The target is a nucleotidyltransferase from the Patescibacteria group, possibly a single domain of the full protein. The site is a largely helical surface that mixes charged and polar side chains with a few hydrophobic ones, and the binder is a nanobody. All structures and effects on binding come from a computational model, and none has been measured.

Target sequence: MELSKTKKLLLDLRRATQRLEEALEAEPTQLHQDATIQRFEFTFELAWKLMRVMILDKGIEVFGPKNVIRRAAQVELINDPETWIEFLKARNLTTHVYDQPVAEEIYNQAKKFPEVVRELIERAEKEIE

Starting nanobody: QVQLVESGGGLAQAGGSLRLSCAASGRTDIIEFYAWFRQPPGKEREFVAAGRRRGDSTYYADSVKGRFTISRDNAKNTVYLQMNSLKPEDTAVYYCAAIVFDDDDDFTMKYYWGQGTQVTVSS

The predicted pose of the binder on its target:
């Protein structure tokens, strides 16, 4: 059976979230911190694209992660758009991450991210049943 | 838009101190981080110190940790770099920077830079 684009994104997001959680549990080294930041960035990309596809499935077209996050809150895929905007800011830091303060800020957001992503996953699963 | 003006640079002897100032103007309410960078002669620009505009988080390059202190005066929209125990290798043009997330561009990161102030440390 072929999976829909939404179901594939949801499955990929679940796997990415688990890999991010595993990286956060590991003893921190500089190499592990870099891998954690990369997993955070990847997981965030899957999350906002899942929201975009589900919003499009409702007949609403939005462009860019800021607008997707705001619309996702309006359609109750997520509760707290302000928290998701802080994650978006952290994702934007990942493209220029070689300064120490940027890496620590991203890491602090990455620690909070899995709990919030699992809420999105639960709501997305209910919608596609 | 944010404008930054550095001052306080000059000539110091090794072991001495200098205090740099950076006055911010314009849309200072959108600044997330203040930072100091420096460019030694013939080298690339390198990070020195940063702090959040709101909150107490500060960060330092290993080469300056324990010697330099970043601070701010929010009433004056001014950030400072206190440089103690100066070394000749601290000689550089020092740049103030402000880091902003652009709401109109999906909160992409933008840097605003000052013009720089020269610090020269003689042995």
């Amino acid at each position: 059976m072929e999976l829909s684009k939404t179901k594939k994104l949801l499955l990929d997001l679940r796997r990415a979230t688990q890999r991010l959680e595993e990286a956060l549990e590991a003893e921190p080294t500089q190499l592990h911190q870099d891998a954690t930041i990369q997993r955070f960035e990847f997981t965030f990309e899957l999350a906002w694209k899942l929201m975009r596809v589900m919003i499009l499935d409702k007949g609403i077209e939005v462009f860019g992660p800021k607008n997707v996050i705001r619309r996702a809150a309006q359609v109750e895929l997520i509760n707290d758009p302000e928290t998701w905007i802080e994650f978006l800011k952290a994702r934007n830091l990942t493209t220029h991450v070689y300064d120490q303060p940027v890496a620590e800020e991203i890491y602090n957001q990455a620690k909070k991210f899995p709990e919030v992503v699992r809420e999105l996953i639960e709501r997305a699963e209910k919608e596609i049943e | 838009q944010v404008q930054l003006v550095e001052s306080g640079g000059g000539l110091a002897q090794a072991g001495g101190s200098l205090r740099l100032s950076c006055a911010a103007s314009g849309r200072t309410d959108i600044i997330e981080f203040y930072a100091w960078f420096r460019q030694p002669p013939g080298k690339e620009r390198e990070f020195v110190a940063a702090g959040r505009r709101r909150g107490d988080s500060t960060y330092y390059a290993d080469s300056v940790k324990g010697r330099f202190t970043i601070s701010r005066d929010n009433a004056k929209n001014t950030v400072y770099l206190q440089m103690n125990s100066l070394k000749p290798e601290d000689t550089a043009v020092y740049y103030c920077a402000a880091i902003v997330f652009d709401d109109d561009d999906d909160f992409t990161m933008k840097y605003y830079w000052g013009q720089g102030t020269q610090v020269t440390v003689s042995s």

Residues are numbered sequentially along each chain, without an antibody numbering scheme. In the starting model, the nanobody's CDR3 loop covers target K66 and the stretch from I85 to H96. CDR1 reaches target K89 and E105, while CDR2 and the framework meet P101, E104 and E105. This design is the initial running best.

The first variant pairs F101Q with D106Y in CDR3 and is predicted to be harmful. Binder F101 originally lies against target K89 and L93, while D106 rests on G64 and P65 and hydrogen-bonds to the K66 backbone and, through its own backbone, to N92. The variant cannot be placed reliably, so its contacts are unknown. Either lost hydrophobic packing or tyrosine's bulk could be responsible.

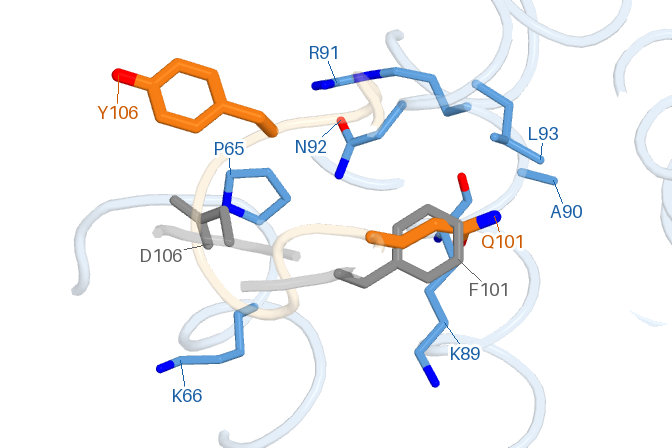
D106Y and F101Q are laid onto the earlier pose near target K66, K89, N92 and L93, with old side chains gray, new ones orange and target residues blue. Each close-up shows one of several predicted models, with close polar atoms joined by dashes; the text follows the consensus of the predictions, so the two can differ.

With F107T and M109N, also in CDR3, predicted binding is weaker. Binder F107 had covered target K66, I85 and K89, and M109 had leaned on L93 and H96. No dependable pose emerges, and the smaller polar replacements may together remove too much nonpolar surface.

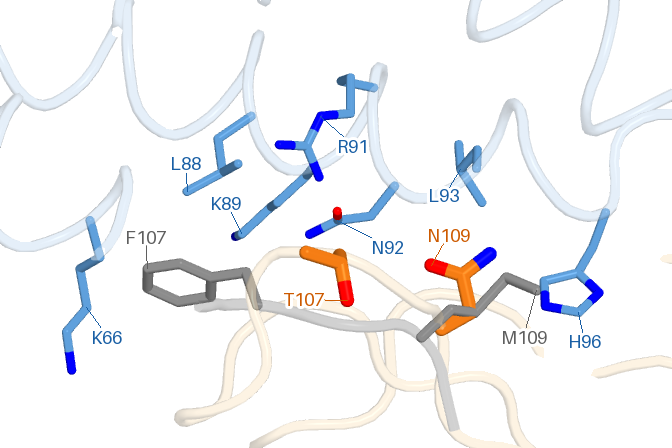
F107T and M109N are overlaid on the earlier pose beside target K66, K89, L93 and H96.

Combining Y59R in CDR2 with D103W in CDR3 is predicted to be harmful. In the running best, binder Y59 contacts target P101 and E104 and hydrogen-bonds to E105, and D103 forms a salt bridge with K66. Tryptophan cannot supply that charge pairing, but the variant's placement is uncertain and neither mutation can be singled out.

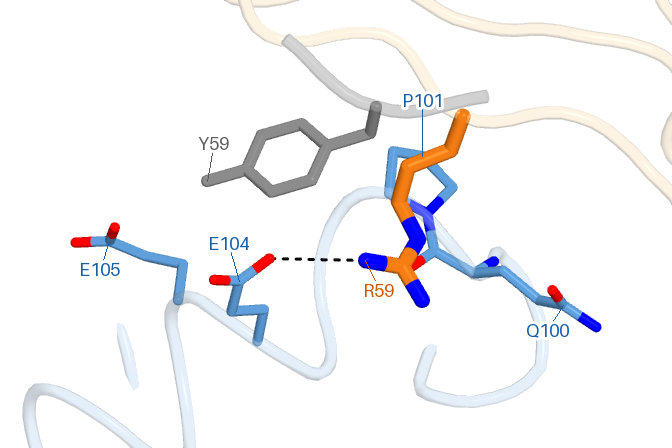
Y59R is shown with target Q100, P101, E104 and E105.

R52L in CDR2, together with D106S, weakens predicted binding. Leucine cannot reproduce the salt bridge from binder R52 to target E105, and serine may be a poorer partner than aspartate for the K66 backbone. Both explanations are inferences, since the model settles on no clear arrangement.

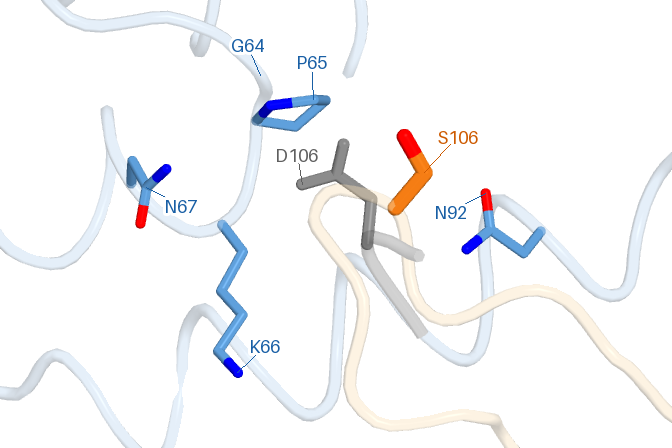
D106S appears beside target G64, P65, K66 and N92.

Predicted binding is also weaker for Y59S with D106N. Serine lacks the ring that lay against target P101 and E104, while asparagine keeps roughly the shape of aspartate but drops its negative charge near K66. The new contacts cannot be assigned with confidence.

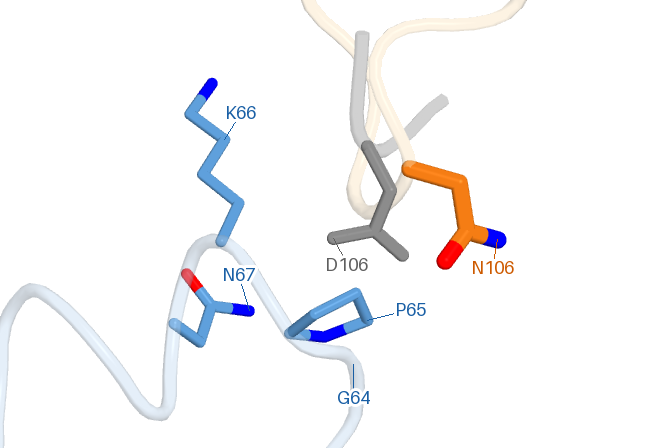
D106N is drawn with target G64, P65, K66 and N67.

Y59A and D106W, at the same positions, are predicted to be harmful as a pair. Alanine gives up the tyrosine's packing and its hydrogen bond to target E105, and tryptophan may crowd G64 and P65, though no trustworthy pose is available to check. Because each mutation at binder positions 59 and 106 comes with a partner, their separate costs remain unresolved.

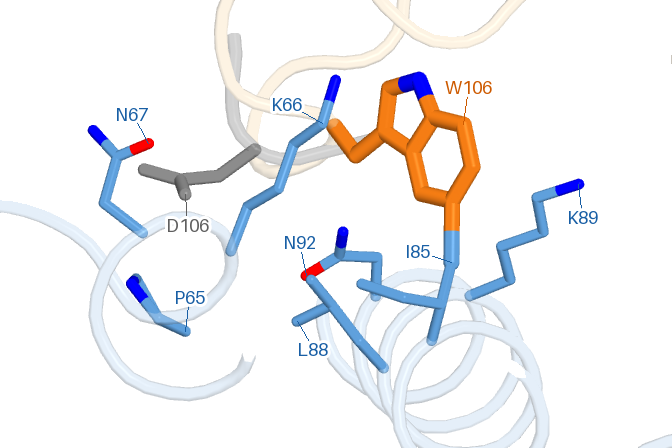
D106W is shown among target P65, K66, L88, K89 and N92.

The variant carrying R52S and M109P is predicted to be harmless but no improvement, so the starting design stays the running best. Binder S52 loses the salt bridge to target E105 and finds no lasting partner. P109 meets target N92 and L93 where methionine met L93 and H96, and binder Y111 now lies against H96. The new packing may offset the lost charge pair.

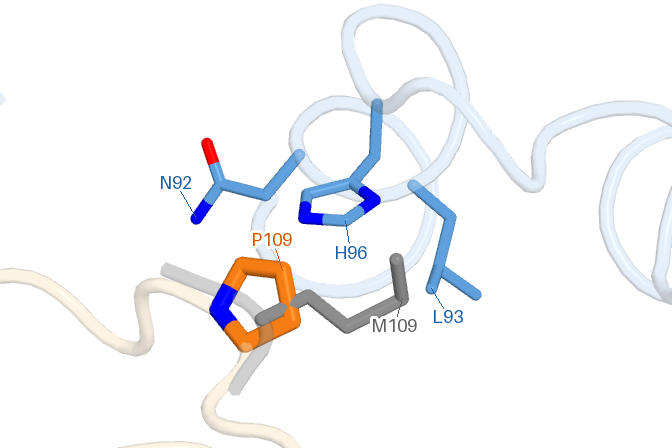
M109P is shown against target N92, L93 and H96.

F33L in CDR1 with R54S in CDR2 gives weaker predicted binding. Binder F33 had rested on target E105, whereas R54 had no persistent contact with the target. The variant has no well-defined placement, and the old contacts do little to explain the result.

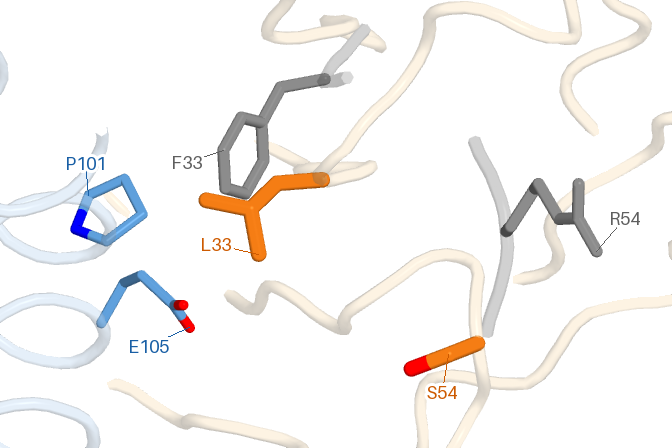
F33L and R54S appear with target P101 and E105.

The single CDR1 mutation E32Y is predicted to be helpful, and this variant becomes the running best. Glutamate formed a salt bridge with target K89, whereas tyrosine packs against K89, L93 and E105 and hydrogen-bonds to E105. A ring tipped with a hydroxyl plausibly suits this patch, where a leucine and the carbon chain of a lysine adjoin an acid. Elsewhere, binder R52 adds a salt bridge to target E86 and Y59 adds packing on E105 and a hydrogen bond to N108, while D106 leaves G64.

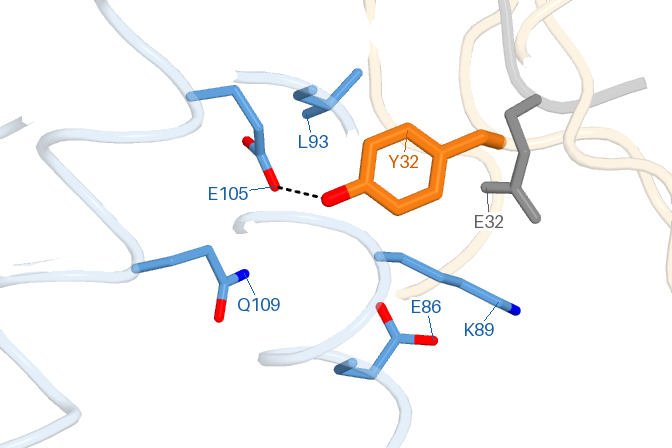
E32Y is shown with target E86, K89, L93 and E105.

On this new background, F107L leaves predicted binding about the same and is not retained. Phenylalanine contacts target K66, I85, L88 and K89, and leucine keeps all but I85, suggesting that the aromatic ring is dispensable. Binder Y60 gains a backbone hydrogen bond to target Q100 as D103 loses its backbone bond to K66.

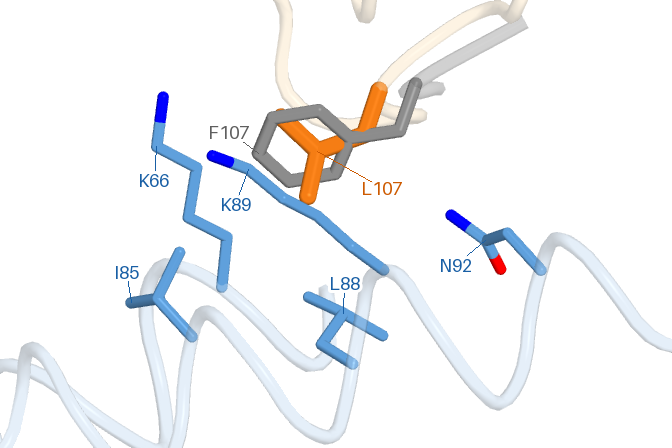
F107L is drawn among target K66, I85, L88 and K89.

Y32H combined with R52F makes predicted binding far weaker. In the running best, both binder residues engage target E105, with Y32 also covering K89 and L93 and R52 also pairing with E86. Histidine is shorter than tyrosine, and phenylalanine offers these acids no countercharge. Disturbing both partners of E105 could account for the size of the loss, although the variant cannot be positioned with confidence.

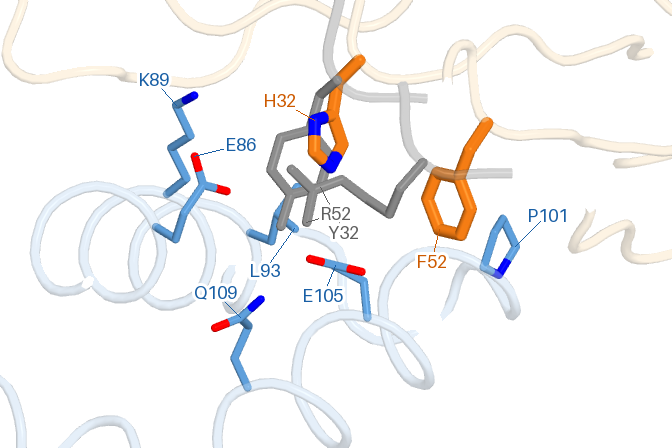
Y32H and R52F are shown near target E86, K89, L93 and E105.

With F107Q, predicted binding is stronger, and the mutation joins E32Y in the running best. Glutamine gives up the ring's packing against target K66, I85, L88 and K89 and only grazes N92, so its own contacts do not explain the gain. Elsewhere, salt bridges form from binder R54 to target E86 and from binder D106 to target K66, and the backbone hydrogen bond to K66 passes from binder D103 to D104. Glutamine may let the loops settle into better charge pairing.

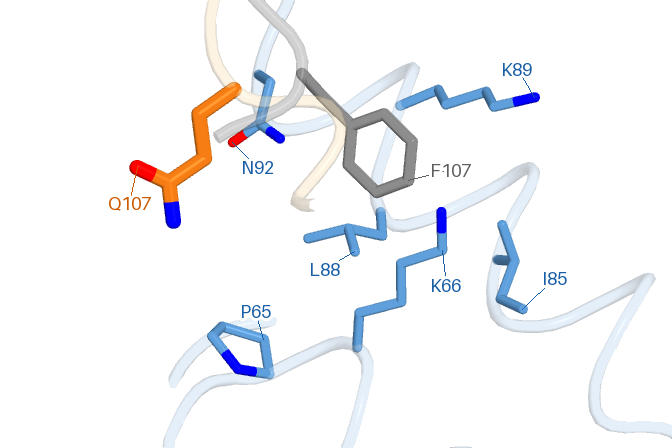
F107Q appears with target K66, I85, L88, K89 and N92.

F33L alone is predicted to be harmless, without a gain, and is set aside. Phenylalanine sits against target P101 and E105, which leucine only brushes, while binder S57 acquires a hydrogen bond to target N108. Close packing at this position appears unnecessary on this background.

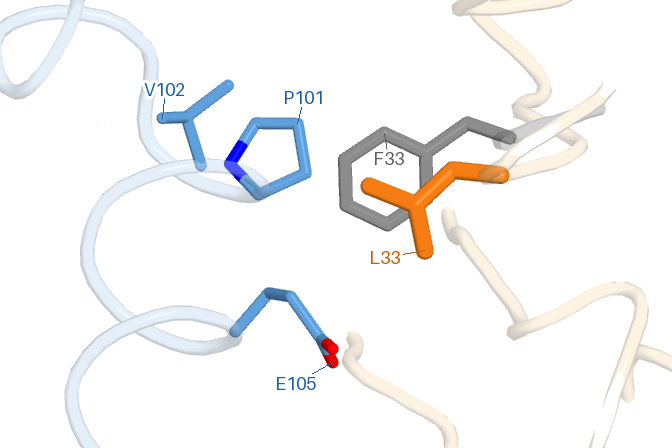
F33L is shown beside target P101, V102 and E105.

Pairing F33L with M109P is predicted to be helpful, and both mutations enter the running best. Binder M109 had contacted only target H96, whereas proline spans N92, L93 and H96, and binder Y111 also comes to lie on H96. L33 again makes only light contact, S57 again bonds to target N108, and Y59 loses its packing on P101. Since F33L alone is neutral, the gain probably comes from proline, by itself or together with leucine. Its rigid ring may hold CDR3 against the helix, a benefit that R52S could have masked earlier.

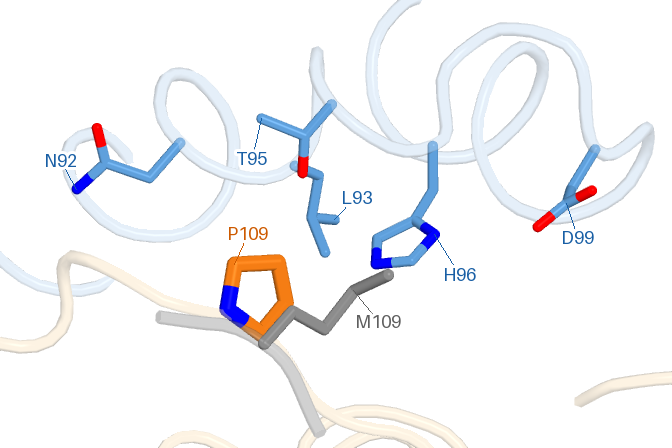
M109P is drawn with target N92, L93, T95, H96 and D99.

S57R in CDR2 with D104N in CDR3 weakens predicted binding and is not kept. Arginine trades serine's hydrogen bond to target N108 for packing on that residue and a salt bridge with E105, but it also brings positive charge close to target K112. Binder N104 loses the backbone hydrogen bond to target K66, and D106 no longer rests on K89. The repulsion, the loosened CDR3 or both may outweigh the new salt bridge.

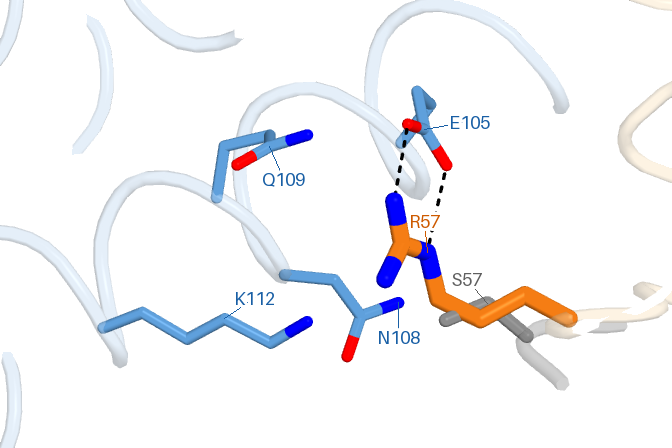
S57R is shown with target E105, N108, Q109 and K112.

For Q107L with Y111F, both in CDR3, predicted binding is essentially unchanged, and the running best stands. Where glutamine hardly reached the target, leucine packs against K66, L88 and K89 and makes a backbone hydrogen bond to N92. Binder F111 stays on target H96 but lacks the hydroxyl that bonded to D99. Binder R54 loses its salt bridge to target E86, D106 loses packing on K66, and the backbone bond to K66 returns from binder D104 to D103. The gains and losses seem to cancel.

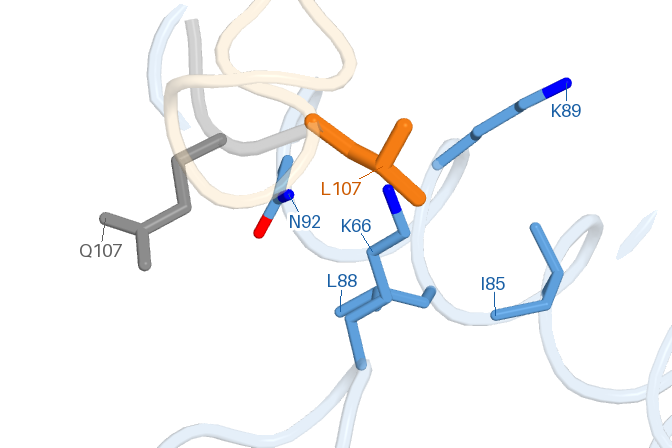
Q107L appears among target K66, L88, K89 and N92.

The best design overall carries E32Y, F33L, F107Q and M109P. Its predicted binding is far stronger than that of the starting nanobody, and its interface is modelled with moderate confidence.

Final nanobody: QVQLVESGGGLAQAGGSLRLSCAASGRTDIIYLYAWFRQPPGKEREFVAAGRRRGDSTYYADSVKGRFTISRDNAKNTVYLQMNSLKPEDTAVYYCAAIVFDDDDDQTPKYYWGQGTQVTVSS

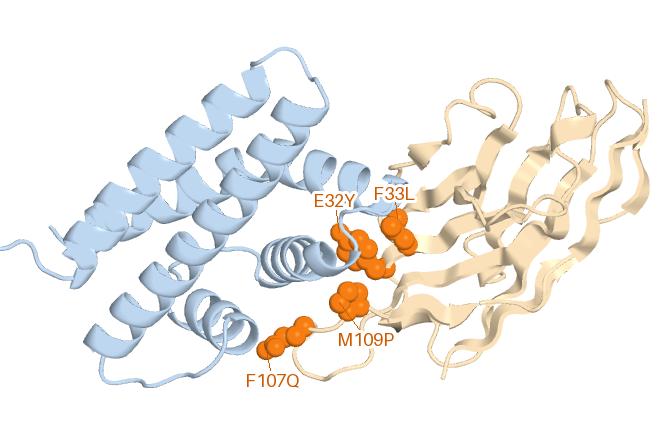
The whole final complex is shown with the target pale blue, the binder pale orange and the side chains that differ from the start as orange spheres.

Against this target, the predictions favor a binder that covers the patch around K89, L93 and H96 with rings and matches the surrounding charges. Binder position 32 is best served by a tyrosine that packs and also bonds to target E105, with F101 sharing K89 and L93. Proline at 109, alongside leucine at 33, is favored over methionine and shares target H96 with Y111. At 107, polar glutamine is favored over phenylalanine despite making less contact, while the evidence on leucine is mixed.

Around this patch, the favored design sets arginines 52 and 54 against target E86, with R52 also reaching E105, and places D106 and the backbone of D104 against K66. It keeps Y59 on target E104 and E105 and a small hydrogen-bonding serine at 57 beside N108. The predictions disfavor replacing Y32 and R52 together most strongly. They also caution, from paired mutations only, against removing the ring at 59 or 101, replacing the CDR3 aspartates near target K66, or bringing positive charge close to target K112.